# Reading a BrnT toxin surface through nanobody changes

The surface at stake is a shallow, greasy patch on a small bacterial protein. Strands supply most of its hydrophobic side chains, and charged and polar residues from neighboring helices and loops ring the edge. A nanobody covers it mainly with its long third loop, CDR3, while the first loop, CDR1, reaches an acidic stretch at one side.

The target is a BrnT family toxin, the toxic half of a bacterial toxin-antitoxin pair. Structures and outcomes here are all computed; no binding has been measured.

Target sequence: MWVDDLIWMPDIVEKLAAVHEVTQDEVEEVFRNRPRFRFIESGNIQGEDVYSAEGRTDVGRYLAVFFILKSTCQALIISARKMTGRERKRYGRK

Starting nanobody: QVQLVESGGSLVQPGGSLRLSCAASGRTSSIKAMGWFRQAPGKEREFVAAISWSDGSTNYADSAKGRFTLSRDNTKNTVYLQMNSLKPDDTAVYYCAAGLYELIFRSEDLVDYWGQGTQVTVSS

Modelled complex:
Amino acid sequence: MWVDDLIWMPDIVEKLAAVHEVTQDEVEEVFRNRPRFRFIESGNIQGEDVYSAEGRTDVGRYLAVFFILKSTCQALIISARKMTGRERKRYGRK
Amino acid sequence: QVQLVESGGSLVQPGGSLRLSCAASGRTSSIKAMGWFRQAPGKEREFVAAISWSDGSTNYADSAKGRFTLSRDNTKNTVYLQMNSLKPDDTAVYYCAAGLYELIFRSEDLVDYWGQGTQVTVSS
């Protein structure tokens, strides 16, 4: 999977900050720090499925970021949160 | 912010019917989808049904197909889950869910707002 750029919606930025305490910068760091991508579910629009990017911020926060991969190779960010303990253990394995 | 309030949970006999309601308040213009999840004791919360706010398209979990019908009333920012032919396996806390993006979300990670839940018990 290749992601060229991130797309941000104002309502999602507001939610991430208020509800999940995750900033746009932290999400961008996850995408730069070689995240692991996973398929989550099919989207309503053909070719626009939902994926997660699991990775770390520059200071070492473990995040799961949920996004729609657009046909343009852009990721439309829809949610982000800290990894659960189980997810962190899985992320540490190869 | 959006608040979701469920109602209609009750004790019913197997084969019975029940209608759940979920009313949204607050910044409801930002809502793009609504639906229901449920959680039985000792199990993970699972998807039941969801409806898109723009075109009314629906998606149902396999366990709900043919028995449950999700509908909406846009004038009241309310969704209804009509549950027919209820079985003991349908016993759970039912949670209303809302999303800010137009997905018929099946994963709880894509849910933006949750209600407090309403208990449905199906027993003889």
């Amino acid at each position: 999977m290749w992601v060229d750029d991130l797309i941000w919606m104002p309502d999602i930025v507001e939610k991430l900050a208020a509800v999940h305490e995750v900033t746009q910068d932290e999400v961008e760091e996850v995408f730069r720090n070689r995240p692991r991508f996973r398929f989550i579910e099919s989207g309503n629009i053909q070719g626009e499925d939902v994926y997660s990017a699991e990775g770390r911020t520059d200071v070492g926060r473990y995040l799961a970021v949920f996004f729609i991969l657009k046909s343009t190779c852009q990721a439309l960010i829809i949610s982000a949160r800290k990894m659960t303990g189980r997810e962190r253990k899985r992320y540490g394995r190869k | 912010q959006v608040q979701l309030v469920e109602s209609g949970g009750s004790l019913v006999q197997p084969g019975g019917s029940l209608r759940l309601s979920c009313a949204a308040s607050g910044r409801t213009s930002s809502i793009k989808a609504m639906g229901w999840f449920r959680q039985a004791p000792g199990k993970e919360r699972e998807f039941v049904a969801a409806i898109s706010w723009s075109d009314g398209s629906t998606n149902y979990a396999d366990s709900a197909k043919g028995r449950f019908t999700l509908s909406r009333d846009n004038t009241k920012n309310t969704v209804y889950l009509q549950m027919n032919s209820l079985k003991p396996d349908d016993t759970a806390v039912y949670y209303c869910a809302a999303g800010l993006y137009e997905l018929i979300f099946r994963s709880e990670d894509l849910v933006d707002y949750w209600g407090q839940g309403t208990q449905v018990t199906v027993s003889s």

Residues are counted straight along each chain, not by an antibody numbering scheme. In the starting model, the binder's L100, Y101, L103 and L110 meet the target's hydrophobic patch, which includes M9, I12, V50, F66, I68, L76 and I78. Around them, the binder's R27 pairs with the target's D11 and E14, D109 with R81, and D112 with K15. Backbone hydrogen bonds from CDR3 reach the target's E41 and N44. Each trial changes the working design, which is replaced only when a variant is predicted to bind more tightly.

## Trial 1: F105K and L110N

Both positions are in CDR3. F105 makes only slight contact with the target's E41, while L110 is buried against E41, V50, F66 and I78. What do F105K and L110N together do to binding?

Prediction: They weaken it greatly, and the starting nanobody remains the working design. The model cannot place either new side chain with confidence. N110 is probably a burden, since a polar side chain is a poor match for V50, F66 and I78, but the pair doesn't separate the two effects.

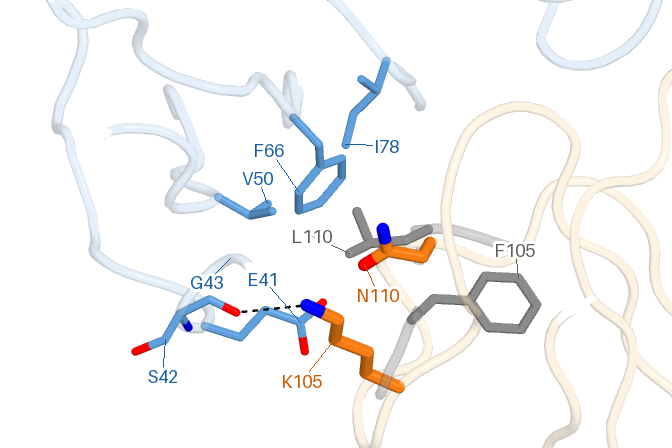
F105K and L110N, with the old side chains in gray, the new ones in orange, and the target's E41, S42, G43, V50, F66 and I78 in blue. Dashes in these pictures mark polar contacts in a single prediction; the discussion ignores those that don't recur across predictions.

## Trial 2: L110W

L110 is changed alone this time, from the same contacts with E41, V50, F66 and I78. Would you be so kind as to tell me whether the L110W variant binds the target more tightly or more loosely than the working design does?

Prediction: More loosely, unfortunately, so L110 stays. W110 has no reliable placement in the model. Tryptophan is hydrophobic but much larger than leucine, so the likely trouble is size.

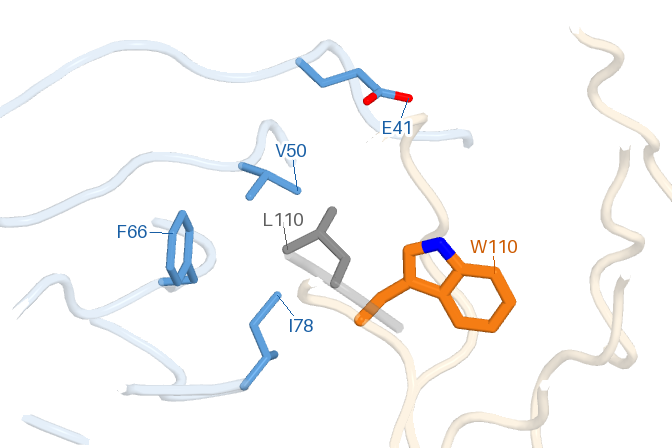
L110W beside the target's E41, V50, F66 and I78.

## Trial 3: R106K

R106, further back in CDR3, holds the target's E41 through a backbone hydrogen bond. Give a verdict on R106K: tighter, looser, or same binding?

Prediction: Same, and the working design keeps R106. K106 retains the backbone bond and also lies against E41, while the binder's Y101 gains a hydrogen bond to the target's E48. Lysine keeps arginine's positive charge beside an acidic residue, which may be why so little changes.

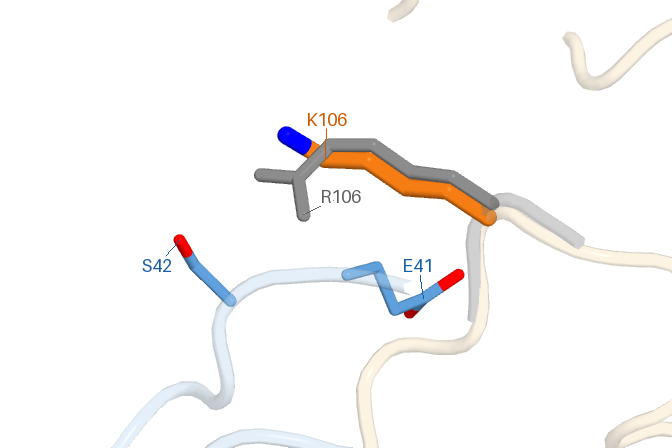
R106K beside the target's E41 and S42.

## Trial 4: R106Q and S107G

These CDR3 neighbors each make a backbone hydrogen bond to the target's E41. What does changing both, R106Q with S107G, do to binding?

Prediction: It weakens binding, and the working design is unchanged. Neither new residue settles into a dependable position, so both bonds to E41 are in doubt. Glycine makes a chain more flexible, which could loosen this stretch, though the loss can't be assigned to one change.

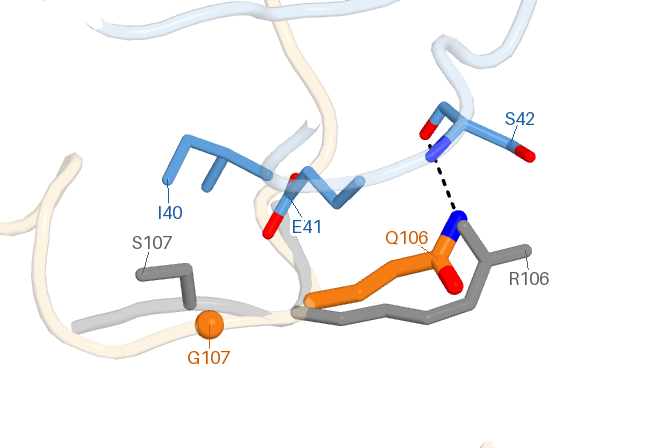
R106Q and S107G beside the target's I40, E41 and S42.

## Trial 5: L103V and L110A

Two CDR3 leucines get smaller. L103 rests on the target's V50, and L110 covers E41, V50, F66 and I78. Does the nanobody carrying L103V and L110A hold the target more tightly or more loosely than the working design?

Prediction: Much more loosely, so both leucines stay. The model is unsure where V103 and A110 sit. Both remain hydrophobic but are smaller than leucine, so they probably cover less of the patch; how much each contributes is unknown.

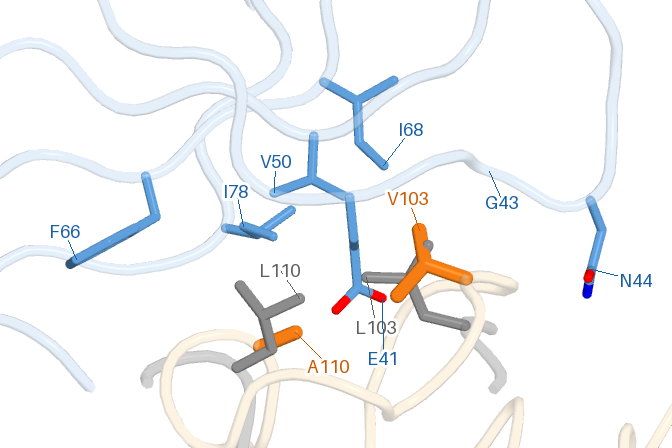
L103V and L110A beside the target's E41, G43, N44, V50, F66, I68 and I78.

## Trial 6: Y101S

Y101 is the CDR3 aromatic that lies over the target's M9, I68, L76 and I78. Give a verdict on Y101S: tighter, looser, or same binding?

Prediction: Same, and Y101 remains in the working design. S101 keeps only the contact with I78, while the backbone of the binder's I104 gains a hydrogen bond to the target's N44. That new bond may offset some of the lost hydrophobic contact.

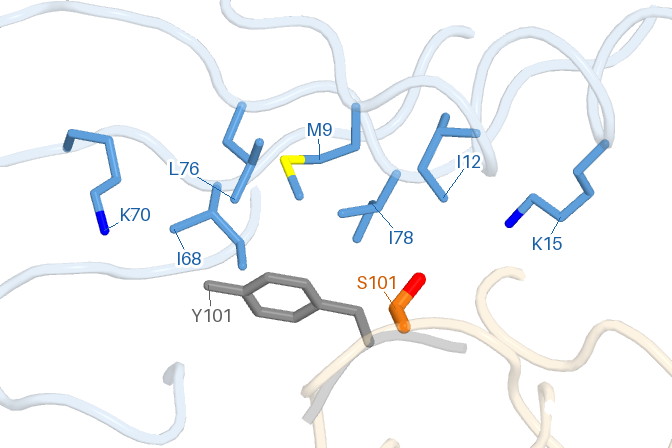
Y101S beside the target's M9, I12, K15, I68, K70, L76 and I78.

## Trial 7: I104Y and V111E

I104, in the middle of CDR3, rests on the target's N44. V111, near the loop's end, only grazes K15. What do I104Y and V111E do to binding?

Prediction: They weaken it greatly, and the working design stands. Neither new side chain can be placed with confidence. Glutamate's charge is opposite to that of K15, so charge alone would not foretell this; the contacts don't explain the result or show which change matters more.

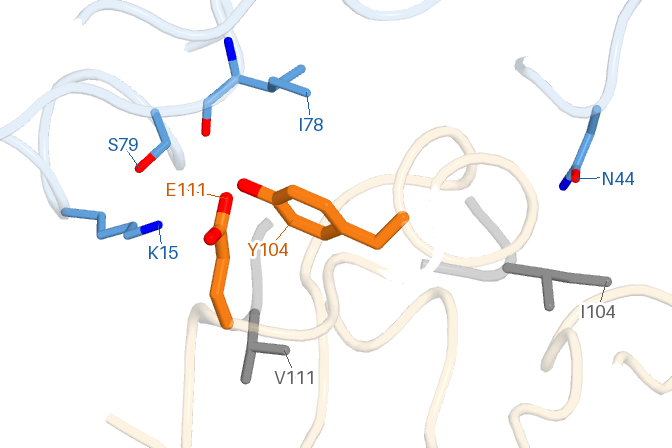
I104Y and V111E, with the variant laid onto the earlier design's pose, beside the target's K15, N44, I78 and S79.

## Trial 8: D112S

D112, at the end of CDR3, both touches the target's K15 and forms a salt bridge with it. Would you kindly say whether the D112S variant binds more tightly or more loosely than the working design?

Prediction: More tightly, so D112S is carried forward. S112 has only a faint contact with K15, and the salt bridge is gone. Elsewhere, L103 now also reaches the target's I68, and the backbone of I104 bonds to N44. Those gains may outweigh the lost charge pair, but the contacts alone don't settle why.

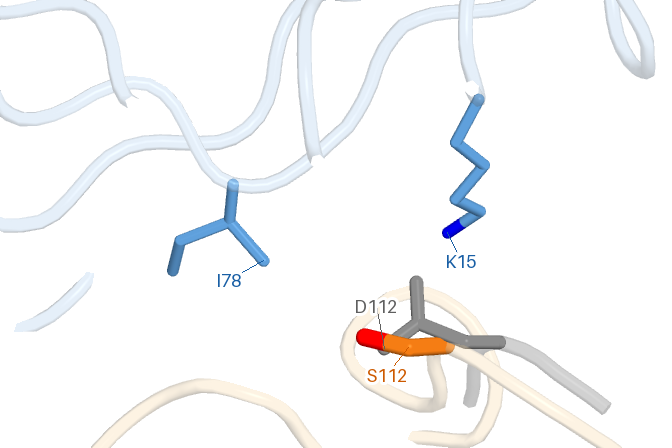
D112S beside the target's K15 and I78.

## Trial 9: Y101F and L110N

Y101 again covers the target's M9, I68, L76 and I78, and L110 covers E41, V50, F66 and I78. Give a verdict on Y101F with L110N: tighter, looser, or same binding?

Prediction: Much looser, so the working design, with S112, is kept. Both new side chains lack a trustworthy position. Asparagine is again polar among hydrophobic residues, as in trial 1, which makes it the likelier burden, though Y101F is not tested alone.

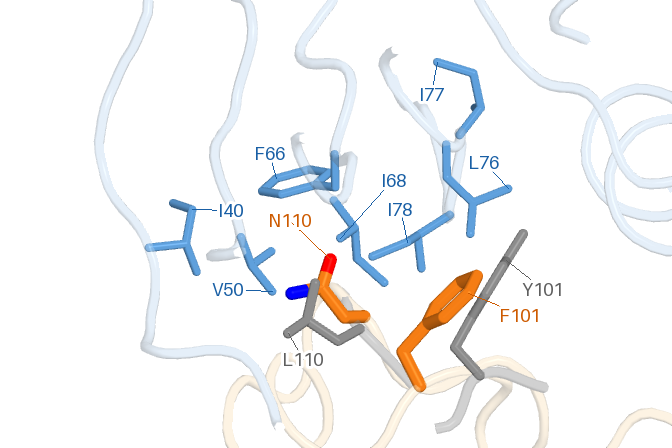
Y101F and L110N, with the variant laid onto the earlier design's pose, beside the target's I40, V50, F66, I68, L76, I77 and I78.

## Trial 10: S30D and S112G

S30 belongs to CDR1 and lies at the margin of the target's D11. S112, in CDR3, has its faint contact with K15. What do S30D and S112G do to binding?

Prediction: They weaken binding, and neither is kept. D30 puts a negative charge close to D11, which is also negative, and the binder's R27 loses its salt bridge with E14. G112 still just grazes K15. Repulsion between the two acids is a plausible cause, but the pair leaves room for doubt.

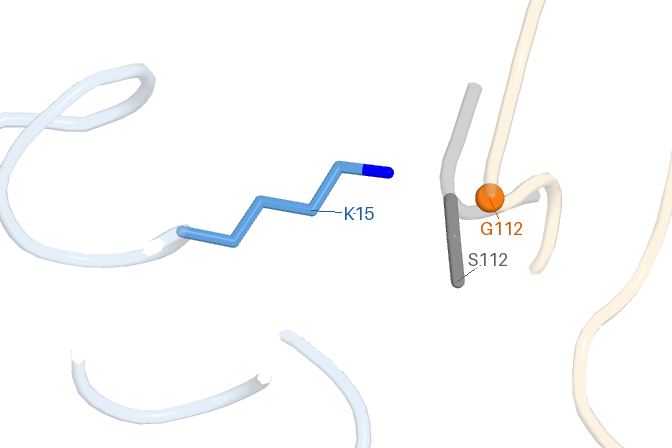
S112G beside the target's K15.

## Trial 11: L103F and F105W

In the working design, L103 presses on the target's V50 and I68, while F105 lightly meets E41. Is the variant with L103F and F105W a tighter or a looser binder than the working design?

Prediction: Looser, so both residues revert. F103 leaves the hydrophobic patch for slight contacts with E41, S42, G43 and N44, and W105 finds no lasting partner. R27 loses its bridge to E14, and the backbones of E102 and I104 lose their bonds to N44. Phenylalanine may be too bulky for leucine's place, though W105 could share the blame.

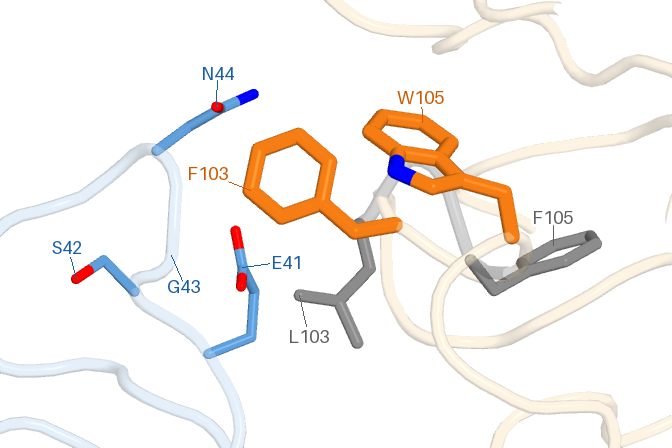
L103F and F105W, with the old binder laid onto the new pose, beside the target's E41, S42, G43 and N44.

## Trial 12: L100R and D109H

L100, early in CDR3, brushes the target's M9, D11 and I12. D109, later in the loop, sits against F66 and forms a salt bridge with R81. Give a verdict on L100R with D109H: tighter, looser, or same binding?

Prediction: Much looser, and the working design is retained. The model finds no convincing position for R100 or H109. Histidine lacks aspartate's negative charge, so the pairing with R81 is probably lost, but L100R may contribute too.

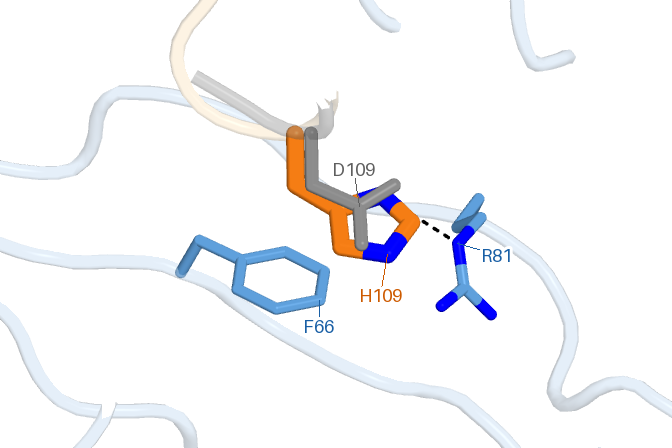
D109H beside the target's F66 and R81.

## Trial 13: E102Q

E102 is a CDR3 residue whose backbone hydrogen-bonds to the target's N44. What does E102Q do to binding?

Prediction: Nothing notable; binding holds steady, and E102 stays in the working design. Q102 makes the same bond to N44. Because the backbone makes it, swapping the side chain's charge for a neutral group of similar size probably matters little.

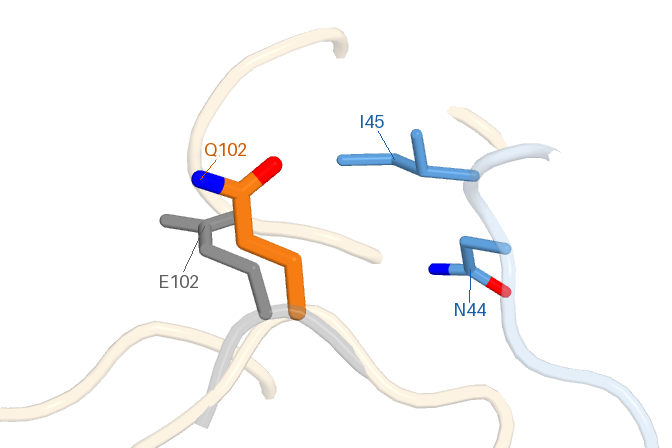
E102Q beside the target's N44 and I45.

## Trial 14: Y101F and R106H

Y101 lies over the target's M9, I68, L76 and I78, and the backbone of R106 bonds to E41. Could you tell me whether Y101F and R106H together make the nanobody bind more tightly or more loosely than the working design?

Prediction: More tightly, so both changes are carried forward. F101 keeps its old contacts and adds I12, L100 now rests on M9, and H106 keeps the bond to E41. Backbone bonds from E102, I104 and S107 drop out, however. Phenylalanine lacks tyrosine's polar hydroxyl, which may suit this greasy surface, but the gain belongs to the pair.

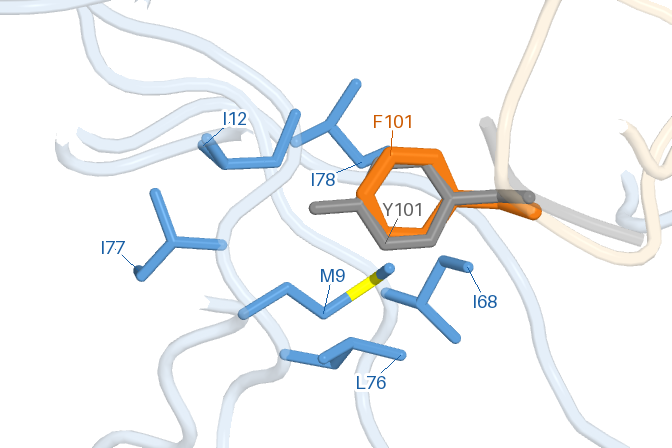
Y101F beside the target's M9, I12, I68, L76, I77 and I78.

## Trial 15: D109A

D109 touches the target's F66 and bridges to R81, and here it changes alone. Give a verdict on D109A: tighter, looser, or same binding?

Prediction: Much looser, so D109 stays. A109 still touches F66, and the backbone of E102 regains its bond to N44, but the salt bridge with R81 is gone. Losing that charge pair is the likeliest reason.

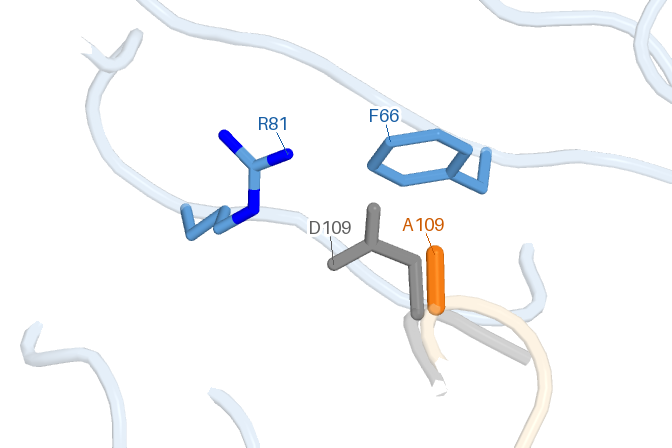
D109A beside the target's F66 and R81.

## Trial 16: L100F

L100 now rests on the target's M9. What does L100F do to binding?

Prediction: It weakens binding, and the working design keeps L100. Yet F100 reaches M9, D11 and I12, and new hydrogen bonds join S30 to D11, the backbone of E102 to N44, and the backbone of F105 to E41. The contacts don't explain this loss.

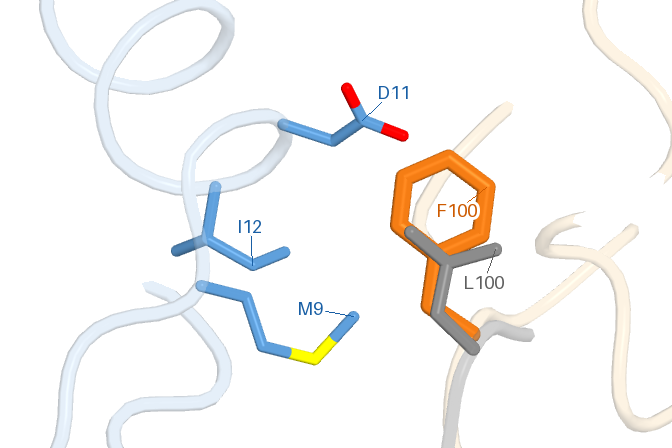
L100F beside the target's M9, D11 and I12.

## Trial 17: I104R and F105W

These adjacent residues at the middle of CDR3 do little in the working design: I104 grazes the target's E41 and N44, and F105 grazes E41. With I104R and F105W in place, is binding tighter or looser than in the working design?

Prediction: Tighter, and both changes are carried forward. R104 lies against E41, bonds to it through its backbone, and uses its side chain to reach the backbone of S42. W105 adds a backbone bond to E41, and E102 regains its bond to N44. Arginine's positive charge suits acidic E41, though the two changes aren't separated.

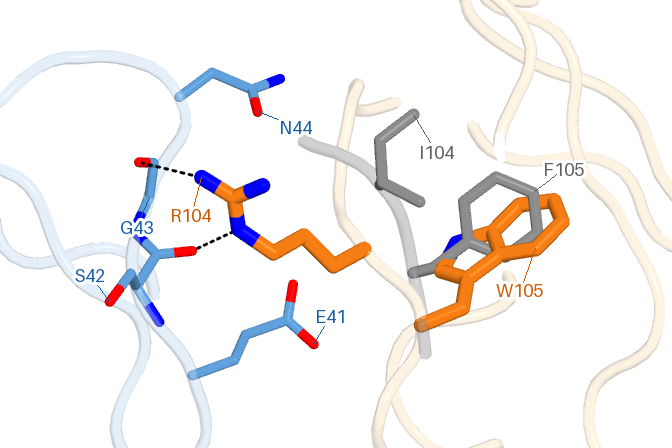
I104R and F105W beside the target's E41, S42, G43 and N44.

## Trial 18: L103I and S107A

L103 presses on the target's I68 and I78, while S107 lightly touches I40 and E41. Give a verdict on L103I with S107A: tighter, looser, or same binding?

Prediction: Much looser, so the working design is unchanged. I103 meets V50 and I68 but not I78, A107 still grazes E41, and R104 no longer lies against E41. Isoleucine is as hydrophobic as leucine but branched differently, which may fit less well; the part played by S107A is unknown.

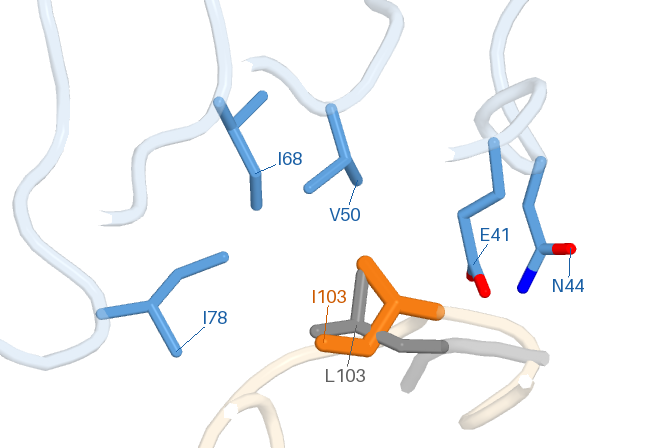
L103I beside the target's E41, N44, V50, I68 and I78.

## The best design

The best design is the one from trial 17. It differs from the start by Y101F, I104R, F105W, R106H and D112S, and is predicted to bind far more tightly.

Final nanobody: QVQLVESGGSLVQPGGSLRLSCAASGRTSSIKAMGWFRQAPGKEREFVAAISWSDGSTNYADSAKGRFTLSRDNTKNTVYLQMNSLKPDDTAVYYCAAGLFELRWHSEDLVSYWGQGTQVTVSS

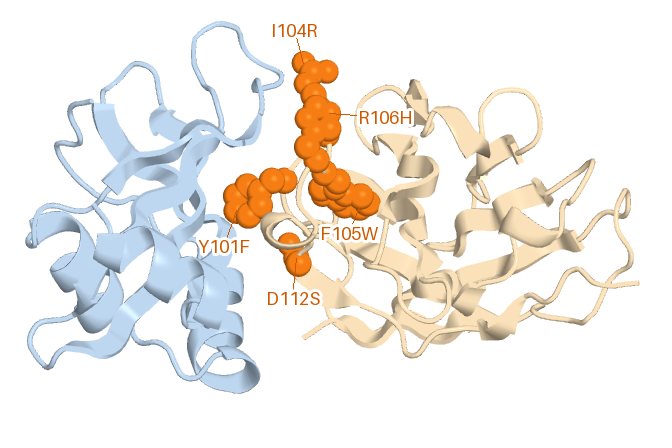
The whole final complex, with the target in pale blue, the binder in pale orange, and the side chains that differ from the start as orange spheres.

## What this target wants from a binder

The predictions favor a hydrophobic core with charges matched around it. At 110, leucine is the residue to keep: tryptophan loses on its own, and asparagine and alanine lose in company. Leucine also looks best at 103, where valine, phenylalanine and isoleucine all appear in losing pairs, and at 100, where phenylalanine alone costs binding. Position 101 is more forgiving. Serine roughly matches tyrosine there, and phenylalanine belongs to a winning pair.

At 109, the predictions call for an acid facing the target's R81; alanine's large loss is the clearest evidence. Near the target's acidic E41, arginine at 104 looks useful beside tryptophan at 105, but that tryptophan also appears in a losing pair with L103F. Position 106 accepts lysine, and histidine works there alongside Y101F. At 102, glutamate and glutamine do equally well, as the backbone makes the contact.

Avoid polar side chains facing V50, F66 and I78, and be wary of placing an acid at 30, near the target's D11. Nor does every possible salt bridge deserve keeping: at 112, serine is predicted to do better than the aspartate that pairs with K15. More contacts don't guarantee tighter predicted binding either, as L100F shows.